The target is bacterial large ribosomal subunit protein uL23: MKLANSAVILWPAFTEKSEKLRSEKNIYVFFVNQKATKKQIEKSVEELFGVKVESVKTVNTHPKLKRKGAHAGYRSRYKKAYVKLVKGEIIQGFEAA

The starting binder is an antibody Fv, a pair of heavy and light variable domains: VH: QVQLVQSGAEVKKPGSSVKVSCKASGGTSKVYLVSWVRQAPGQGLEYLGWIIPYFDQTKYNEKFKGRVTITADKSTSTAYMELSSLRSEDTAVYYCARREIFVASAGELPEYWGQGTMVTVSS VL: DVVMTQSPLSLPVTLGQPASISCRSSQSLLADDGNNLLYWFQQRPGQSPRRLIYKGSILSSGVPDRFSGSGSGTDFTLKISRVEAEDVGVYYCMQYFEFPITFGQGTKLEIK

The two are predicted to dock like this:
């Protein structure tokens, strides 16, 4: 499925955990469209920030959807992307954000 | 280069609200952060919060939670800070500052400041 | 919040003499990549703040080399090797290690 770049990356994560990943492992955490592929995420980050991506991992961020039965899956969901940049690449400007 | 022009000085009564604008000209980055900082007369600097307009993401200093709202209009390259329930201690010069977010392996991130907006709260 | 403490708060200096301003943080500002997340700002009378130093020690573009920053972790120093009349103003350290961003109280530099 093809998505426009603006529809792939929704917003960056600014938590203590995400800041630690960025500073220690050069991993940037984004909330992304649930339908975005790892390749689309890679391309979008590279184009938006002008960096090279080493790897992308994704996980669903809507934990604990507890309702089951006839109406399962009735809410929109986000996906979280862990984007590791190639050594020496950084995205500056997120410090203390 | 980027220039930031803020709206003019305002005189307000206690209990009212003020909305300060910060318009940027120039700049090529899609992703940038706008901060709001204030300075009471003869006092130091105090951070209010920020917005990243591309993501419509905000963060506020808890000291101002519930009273400050930061917004942006990307089509006019303008950020706004609104402070409600004004008190005399809110009398200050309010600054916007913009940081371009881009890749620079060892480079300096450009930072730009508006000229400041004096807000006077008096009865 | 990270507390930033400057000393002195008032610094009268004779033209041509050195000046030194201390800034201490209530916690380390040293990031895992080895950078200290600290700015120094200058605010001339009636003007907006201007960044002098970033990452604790790196001089911003257009700032005279008589300015220098040193220190790491919790203790930082801004030095002016020879004070000039244009250096009058208030100097602030600012940490951007942890939200909310916080500033020192300011050091007012004046010519004797």
């Amino acid at each position: 499925m093809k998505l426009a770049n603006s529809a792939v990356i929704l917003w960056p994560a600014f938590t203590e955990k995400s800041e630690k990943l960025r500073s220690e492992k050069n991993i940037y955490v984004f909330f992304v469209n649930q339908k975005a592929t790892k390749k689309q995420i890679e391309k979008s980050v590279e184009e938006l920030f002008g960096v090279k991506v080493e790897s992308v991992k994704t996980v669903n961020t809507h934990p604990k959807l507890k309702r089951k039965g006839a109406h399962a899956g009735y809410r929109s969901r986000y996906k979280k992307a862990y984007v590791k940049l190639v050594k020496g690449e950084i995205i500056q400007g997120f410090e203390a954000a | 280069q980027v220039q930031l022009v803020q709206s003019g000085a305002e005189v307000k009564k206690p209990g009212s609200s003020v909305k300060v604008s910060c318009k940027a000209s120039g700049g090529t980055s899609k992703v940038y952060l706008v901060s709001w900082v204030r300075q009471a007369p003869g006092q130091g600097l105090e951070y209010l919060g920020w917005i990243i307009p591309y993501f419509d993401q905000t963060k506020y200093n808890e000291k101002f939670k519930g009273r400050v709202t930061i917004t942006a209009d990307k089509s006019t390259s303008t950020a706004y800070m609104e402070l409600s329930s004004l008190r005399s201690e809110d009398t200050a010069v309010y600054y916007c500052a913009r940081r371009e977010i881009f890749v620079a392996s060892a480079g300096e991130l450009p930072e730009y400041w508006g000229q400041g907006t004096m807000v006077t709260v008096s009865s | 919040d990270v507390v930033m403490t400057q000393s002195p708060l008032s610094l009268p200096v004779t033209l041509g003499q050195p000046a030194s301003i201390s800034c201490r943080s209530s916690q380390s500002l040293l990031a895992d990549d080895g950078n200290n997340l600290l700015y120094w700002f200058q605010q001339r009378p009636g003007q907006s703040p201007r960044r002098l130093i970033y990452k604790g020690s790196i001089l911003s573009s257009g700032v005279p080399d008589r300015f220098s920053g040193s220190g790491s972790g919790t203790d930082f120093t801004l030095k002016i090797s020879r004070v000039e009349a244009e250096d009058v103003g208030v100097y602030y350290c600012m940490q951007y290690f942890e939200f909310p961003i916080t500033f020192g109280q300011g050091t007012k530099l004046e010519i004797k």

The site has a largely hydrophobic patch, formed by target I9 through P12, F14, and the helical residues L48 and F49. Beside it runs the target's C-terminal tail, I90 to A97, while target S23 and E24 lie on a helix near the light chain. In the starting design, CDR-H1 and CDR-H2 cover the patch, and CDR-H3 and the light chain meet the tail.

Binder residues are marked heavy or light and numbered sequentially along each chain. Nothing here has been assayed: the structures and all effects on binding are a model's predictions. Each candidate is compared with the reference, the best design so far, which is initially the starting Fv.

## Heavy I101W

The edit heavy I101W, in CDR-H3, is predicted to bind worse. The isoleucine rests against target G93 and F94. With tryptophan, the model cannot place the binder reliably, so there are no new contacts to interpret. The large ring may not fit beside the tail, but that is only a guess. Isoleucine stays.

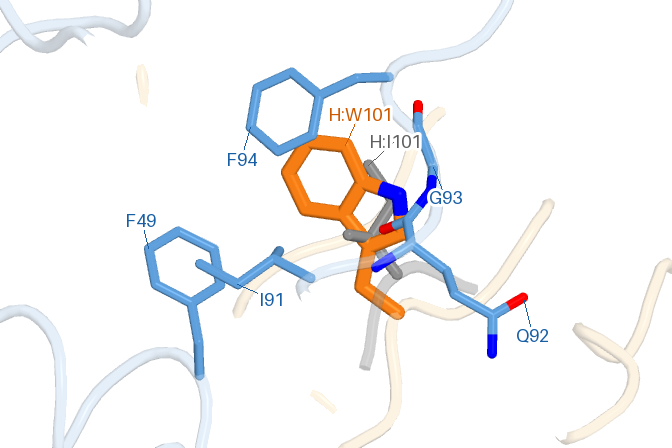
Heavy I101W, with the old side chain in gray, the new one in orange, and target residues including F49, G93 and F94 in blue. The close-ups each come from a single predicted structure, whose polar contacts are dashed; the discussion ignores those that don't recur across predictions.

## Light D32G

Light D32G, in CDR-L1, ranks far better. The aspartate lies against target S23 and E24, which brings two negative charges close together. Glycine has no side chain and only grazes S23. Relief of that repulsion is the likely explanation, though added backbone freedom could also help. A contact can evidently cost more than it gives. This candidate becomes the reference.

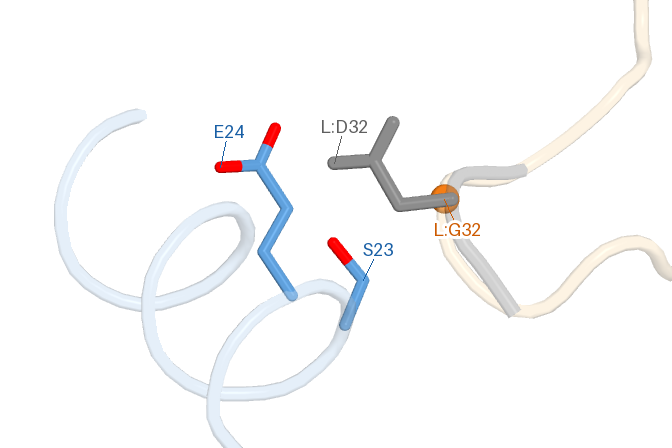
Light D32G beside target S23 and E24.

## Heavy Q57M

With heavy Q57M, in CDR-H2, predicted binding is about the same. The glutamine already touches target W11 and F14, and methionine keeps both while also reaching P12. A greasier side chain looks suited to this patch, yet the added contact brings no clear benefit, and the edit is not kept.

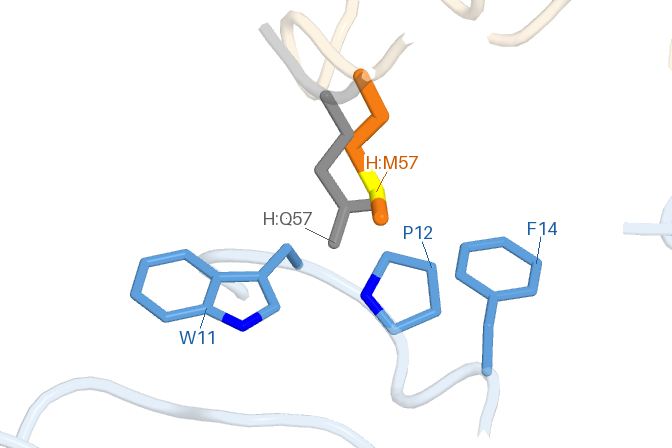
Heavy Q57M with target W11, P12 and F14.

## Heavy F102I

Heavy F102I, in CDR-H3, is a better predicted binder. Despite its size, the phenylalanine only brushes target F49 and Q92. Isoleucine settles against F49, and its backbone forms a hydrogen bond with the backbone of Q92.

The neighbors respond too. Heavy R99 gains contact with target G93 and a hydrogen bond to the backbone of target E95, and heavy I101 picks up target F94, although heavy Q57 loses target W11. A beta-branched residue favors an extended backbone, which may help the loop line up along the tail. The edit joins light D32G in the reference.

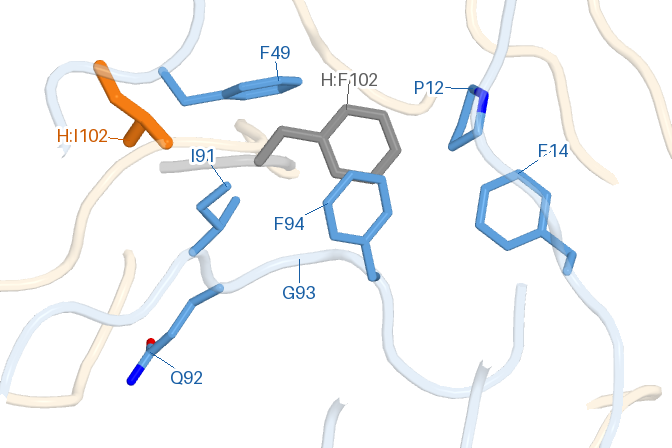
Heavy F102I among target residues including F49, Q92, G93 and F94.

## Light Y96D

Predicted binding is far weaker with light Y96D, in CDR-L3. The tyrosine leans on target E95, while aspartate contacts both E95 and A96. Among other shifts, heavy V103 loses a backbone hydrogen bond with target F49. Trading a broad ring for a negative charge next to a glutamate probably explains much of the drop. The reference keeps tyrosine.

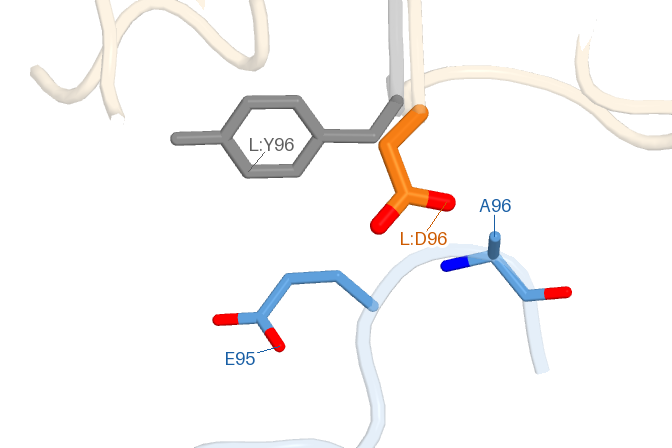
Light Y96D next to target E95 and A96.

## Heavy G107H

The CDR-H3 edit heavy G107H ranks far worse. Glycine and histidine alike make only glancing contact with target Q92, so the direct contacts explain little. Elsewhere in the loop, heavy I101 and V103 lose their hold on target F49. Glycine can adopt backbone angles that other residues resist, and a side chain here may distort the loop. The edit is dropped.

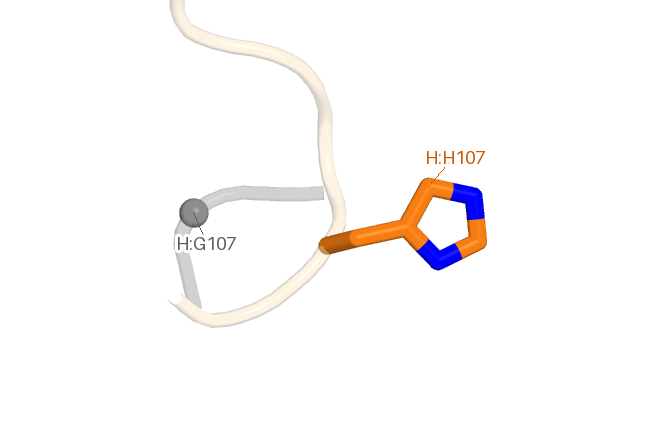
Heavy G107H, with the old binder laid onto the new pose and no target residue close enough to draw.

## Light Y96N

Light Y96N is a poorer predicted binder than the reference. Asparagine touches target A96 in place of E95. Light I101 loses its own contact with A96, and the backbone bond between heavy V103 and target F49 disappears. Since asparagine is neutral, charge cannot be the whole story at this position; a small polar group probably fails to replace the ring's packing surface. Tyrosine remains.

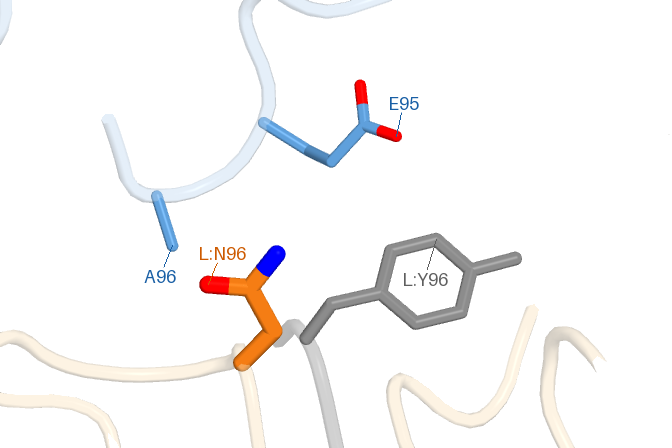
Light Y96N with target E95 and A96.

## Heavy V103I

Heavy V103I, in CDR-H3, is predicted to bind worse. Valine sits against target G50 and V51 and shares a backbone hydrogen bond with F49. Isoleucine keeps the packing but loses the bond, with nothing gained in exchange. Its extra carbon may nudge the loop out of a close fit. The reference is unchanged.

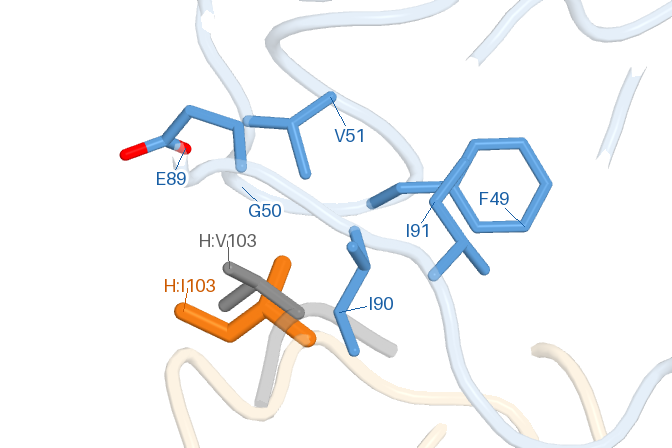
Heavy V103I near target residues including F49, G50 and V51.

## Light L37Y

The candidate carrying light L37Y, in CDR-L1, ranks far worse. Both leucine and tyrosine contact target E95, and no other contacts change, so they do not account for a loss this large. The longer, rigid ring might crowd its surroundings. Leucine is retained.

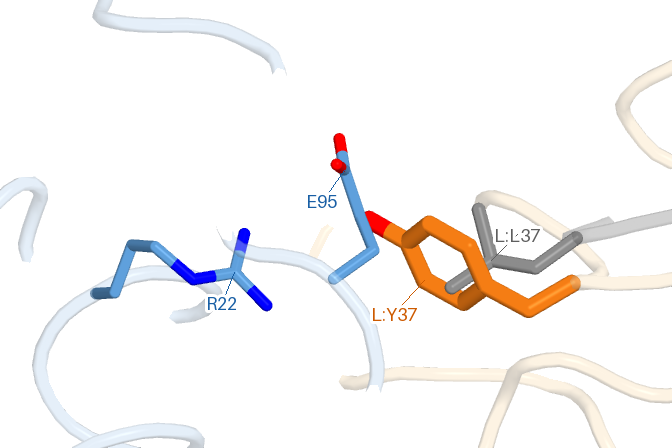
Light L37Y with target R22 and E95.

## Light Y96H

With light Y96H, predicted binding is weaker. Like asparagine, histidine gives up target E95 for A96, and light I101 loses A96. CDR-H3 also sheds backbone hydrogen bonds, from heavy V103 to target F49 and from heavy A104 to target I90. An aromatic ring is apparently not enough when it is smaller and more polar than tyrosine's. The edit is set aside.

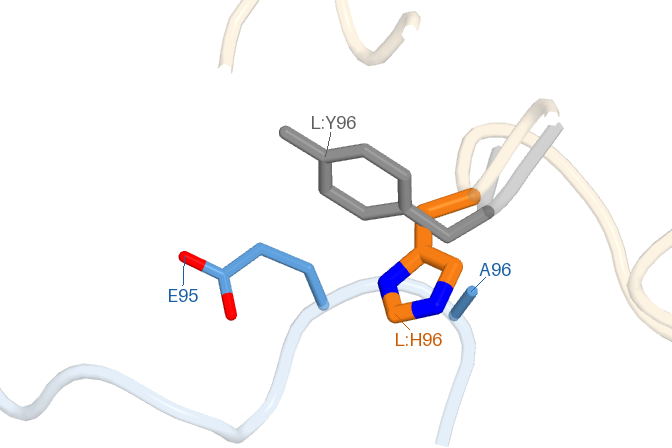
Light Y96H beside target E95 and A96.

## Heavy V103P

Heavy V103P is predicted to bind better. Proline keeps valine's contact with target G50, gives up V51 and the backbone bond with F49, and makes a hydrogen bond to Q92 through its own backbone.

Proline has no amide hydrogen to donate, but its ring restricts the backbone and may hold CDR-H3 in a shape that suits the tail. Isoleucine and proline both lose the F49 bond, with opposite outcomes, so that bond alone does not decide the ranking. This candidate is the new reference.

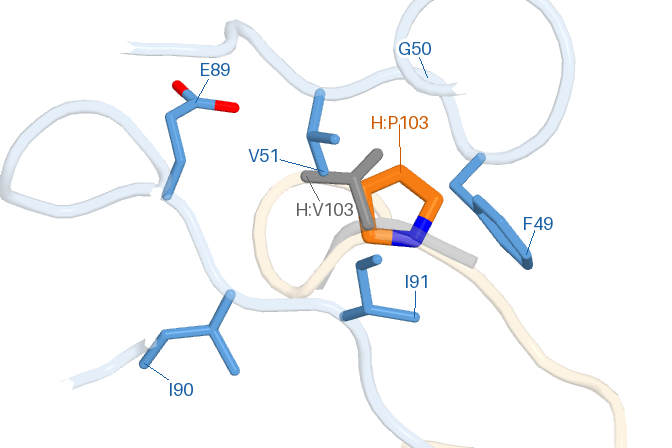
Heavy V103P near target residues including F49, G50, V51 and I90.

## Heavy R99L

Heavy R99L, at the base of CDR-H3, ranks about level with the reference. Arginine hydrogen-bonds to the backbone of target G93 and E95, whereas leucine just skims A96. Heavy K59 loses its bond to target A97 and light I101 loses target A96, but heavy L33 now meets A97 and light Y96 meets A96. The new packing, and no longer having to bury a charge, may offset the lost bonds. Arginine stays.

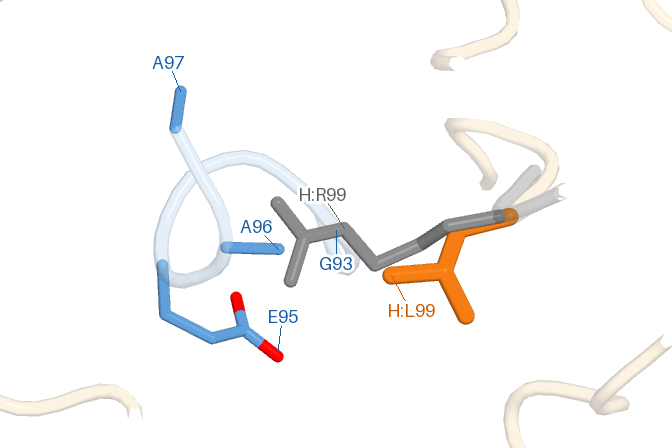
Heavy R99L alongside target G93, E95, A96 and A97.

## Heavy W50S

The CDR-H2 edit heavy W50S gives a poorer predicted binder. Tryptophan spans target F14 and A97, linking the hydrophobic patch to the end of the tail. Serine makes no lasting contact with the target, and light I101 loses target A96. Added packing from heavy K59 and L109 seems unable to replace the broad indole surface, so the reference keeps tryptophan.

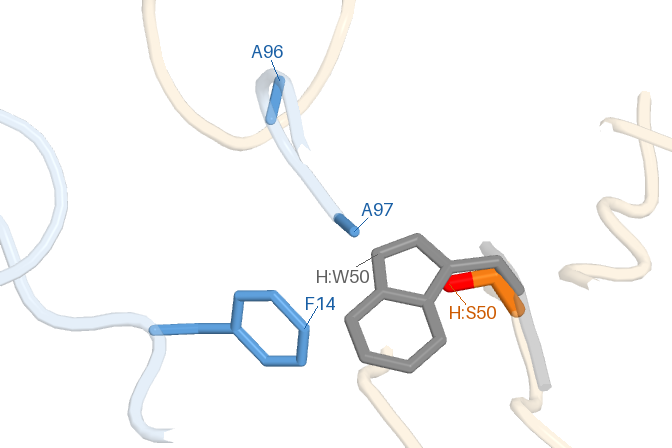
Heavy W50S with target F14, A96 and A97.

## Heavy G107L

Heavy G107L ranks worse. In the current reference, the glycine backbone forms a hydrogen bond to target Q92. Leucine loses it and makes only faint contact with I90 and Q92. A polar ring and a hydrophobic chain have now both fared poorly here, suggesting that the loop needs glycine's small size or flexibility. Glycine is kept.

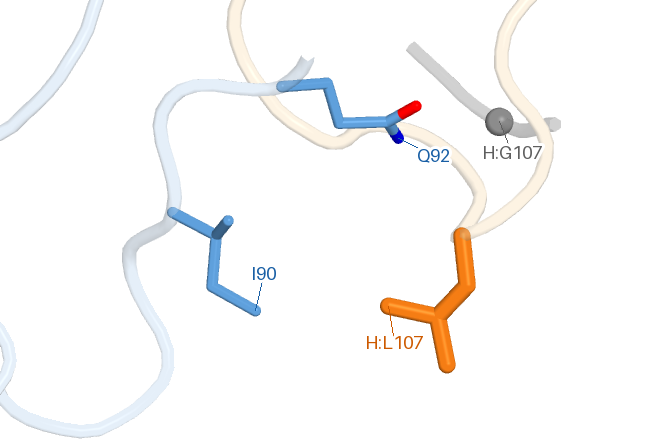
Heavy G107L near target I90 and Q92, with the old binder laid onto the new pose.

## Light N36I

Predicted binding is essentially unchanged by light N36I, in CDR-L1. Neither asparagine nor isoleucine has a consistent contact with the target, which probably explains why such a change in polarity matters so little. The edit is not carried forward.

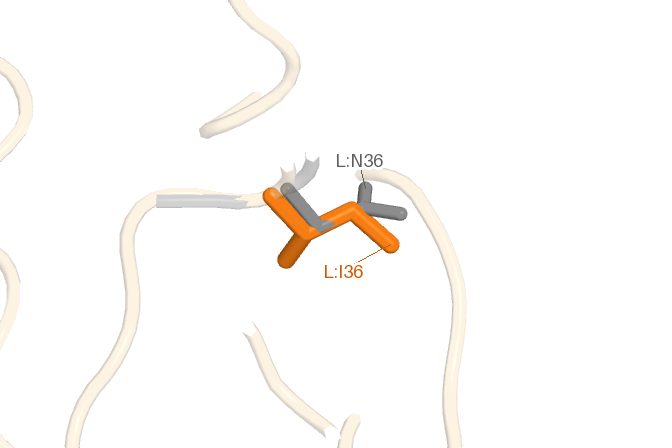
Light N36I, with no target residue near enough to be drawn.

## Light Y96L

Light Y96L is predicted to bind about as well as the reference. Leucine preserves the contact with target E95 and adds A96, which light I101 gives up. Set beside aspartate, asparagine and histidine, this suggests that the position needs a sizable, mostly nonpolar surface against E95, with tyrosine's ring and hydroxyl optional. Without a clear gain, tyrosine stays.

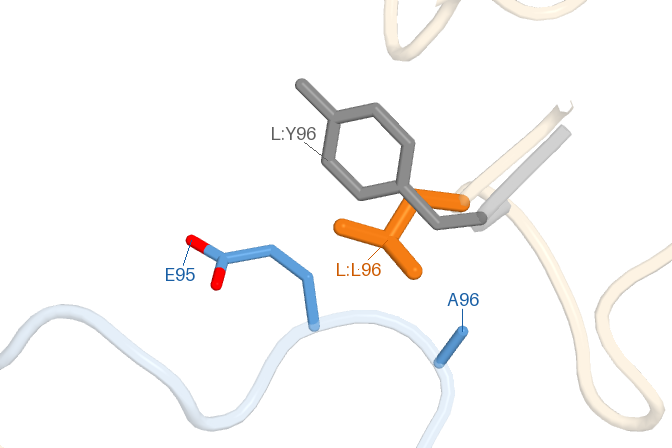
Light Y96L next to target E95 and A96.

## Heavy L109R

Heavy L109R, in CDR-H3, ranks about the same. Leucine lies against target Q92, and arginine keeps that contact while extending to G93. Its hydrocarbon stem can plausibly stand in for leucine, and no salt bridge appears with nearby target E95. The reference stands.

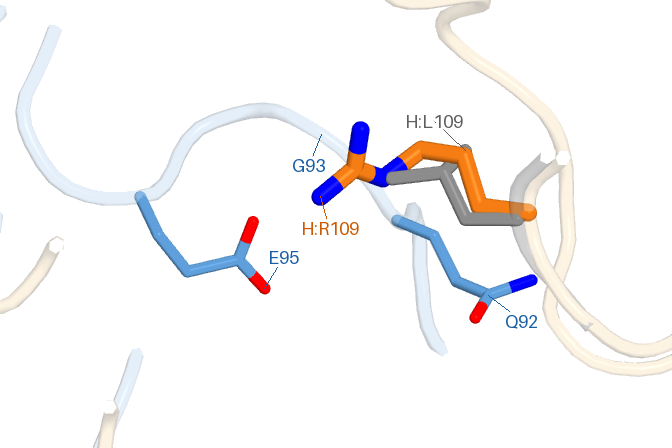
Heavy L109R with target Q92, G93 and E95.

## What this target wants

The best design is light D32G + heavy F102I + heavy V103P. It ranks far better than the start, and its interface is modelled with confidence.

Its sequence is: VH: QVQLVQSGAEVKKPGSSVKVSCKASGGTSKVYLVSWVRQAPGQGLEYLGWIIPYFDQTKYNEKFKGRVTITADKSTSTAYMELSSLRSEDTAVYYCARREIIPASAGELPEYWGQGTMVTVSS VL: DVVMTQSPLSLPVTLGQPASISCRSSQSLLAGDGNNLLYWFQQRPGQSPRRLIYKGSILSSGVPDRFSGSGSGTDFTLKISRVEAEDVGVYYCMQYFEFPITFGQGTKLEIK

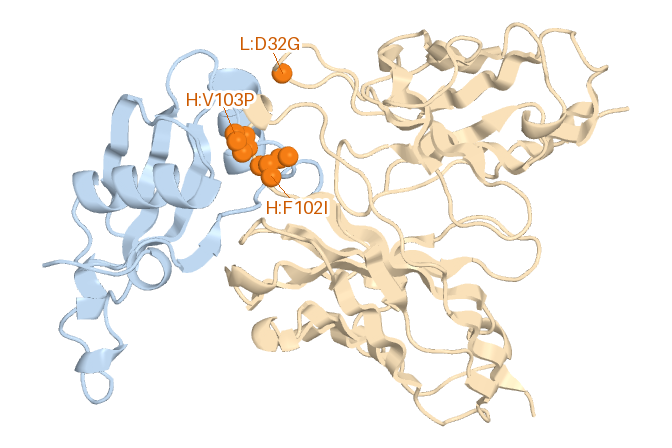
The final complex, with the target in pale blue, the binder in pale orange, and the positions changed by light D32G + heavy F102I + heavy V103P as orange spheres.

The predictions favor a nonpolar cover over the target's hydrophobic patch. Heavy F55 lies across target I9 through P12 and F49, heavy V31 and Y54 meet target L48, and heavy W50 and I52 meet target F14. Of these binder positions only W50 is tested, and it favors the large aromatic over serine.

Along the tail, they favor a CDR-H3 shaped to make backbone hydrogen bonds, from heavy I102, P103 and G107 to target Q92 and from heavy A104 to target I90. That means isoleucine at heavy 101 and 102, proline at 103 and glycine at 107. The bulkier alternatives tried at these positions all rank lower.

On the light chain, the predictions favor tyrosine or leucine over more polar residues at 96, leucine over tyrosine at 37, and glycine over aspartate at 32. Heavy 57, 99 and 109 and light 36 each tolerate the one replacement tried. For stronger predicted binding, avoid extra bulk from heavy 101 to 103 and at 107, and keep acidic side chains away from target E24 and E95.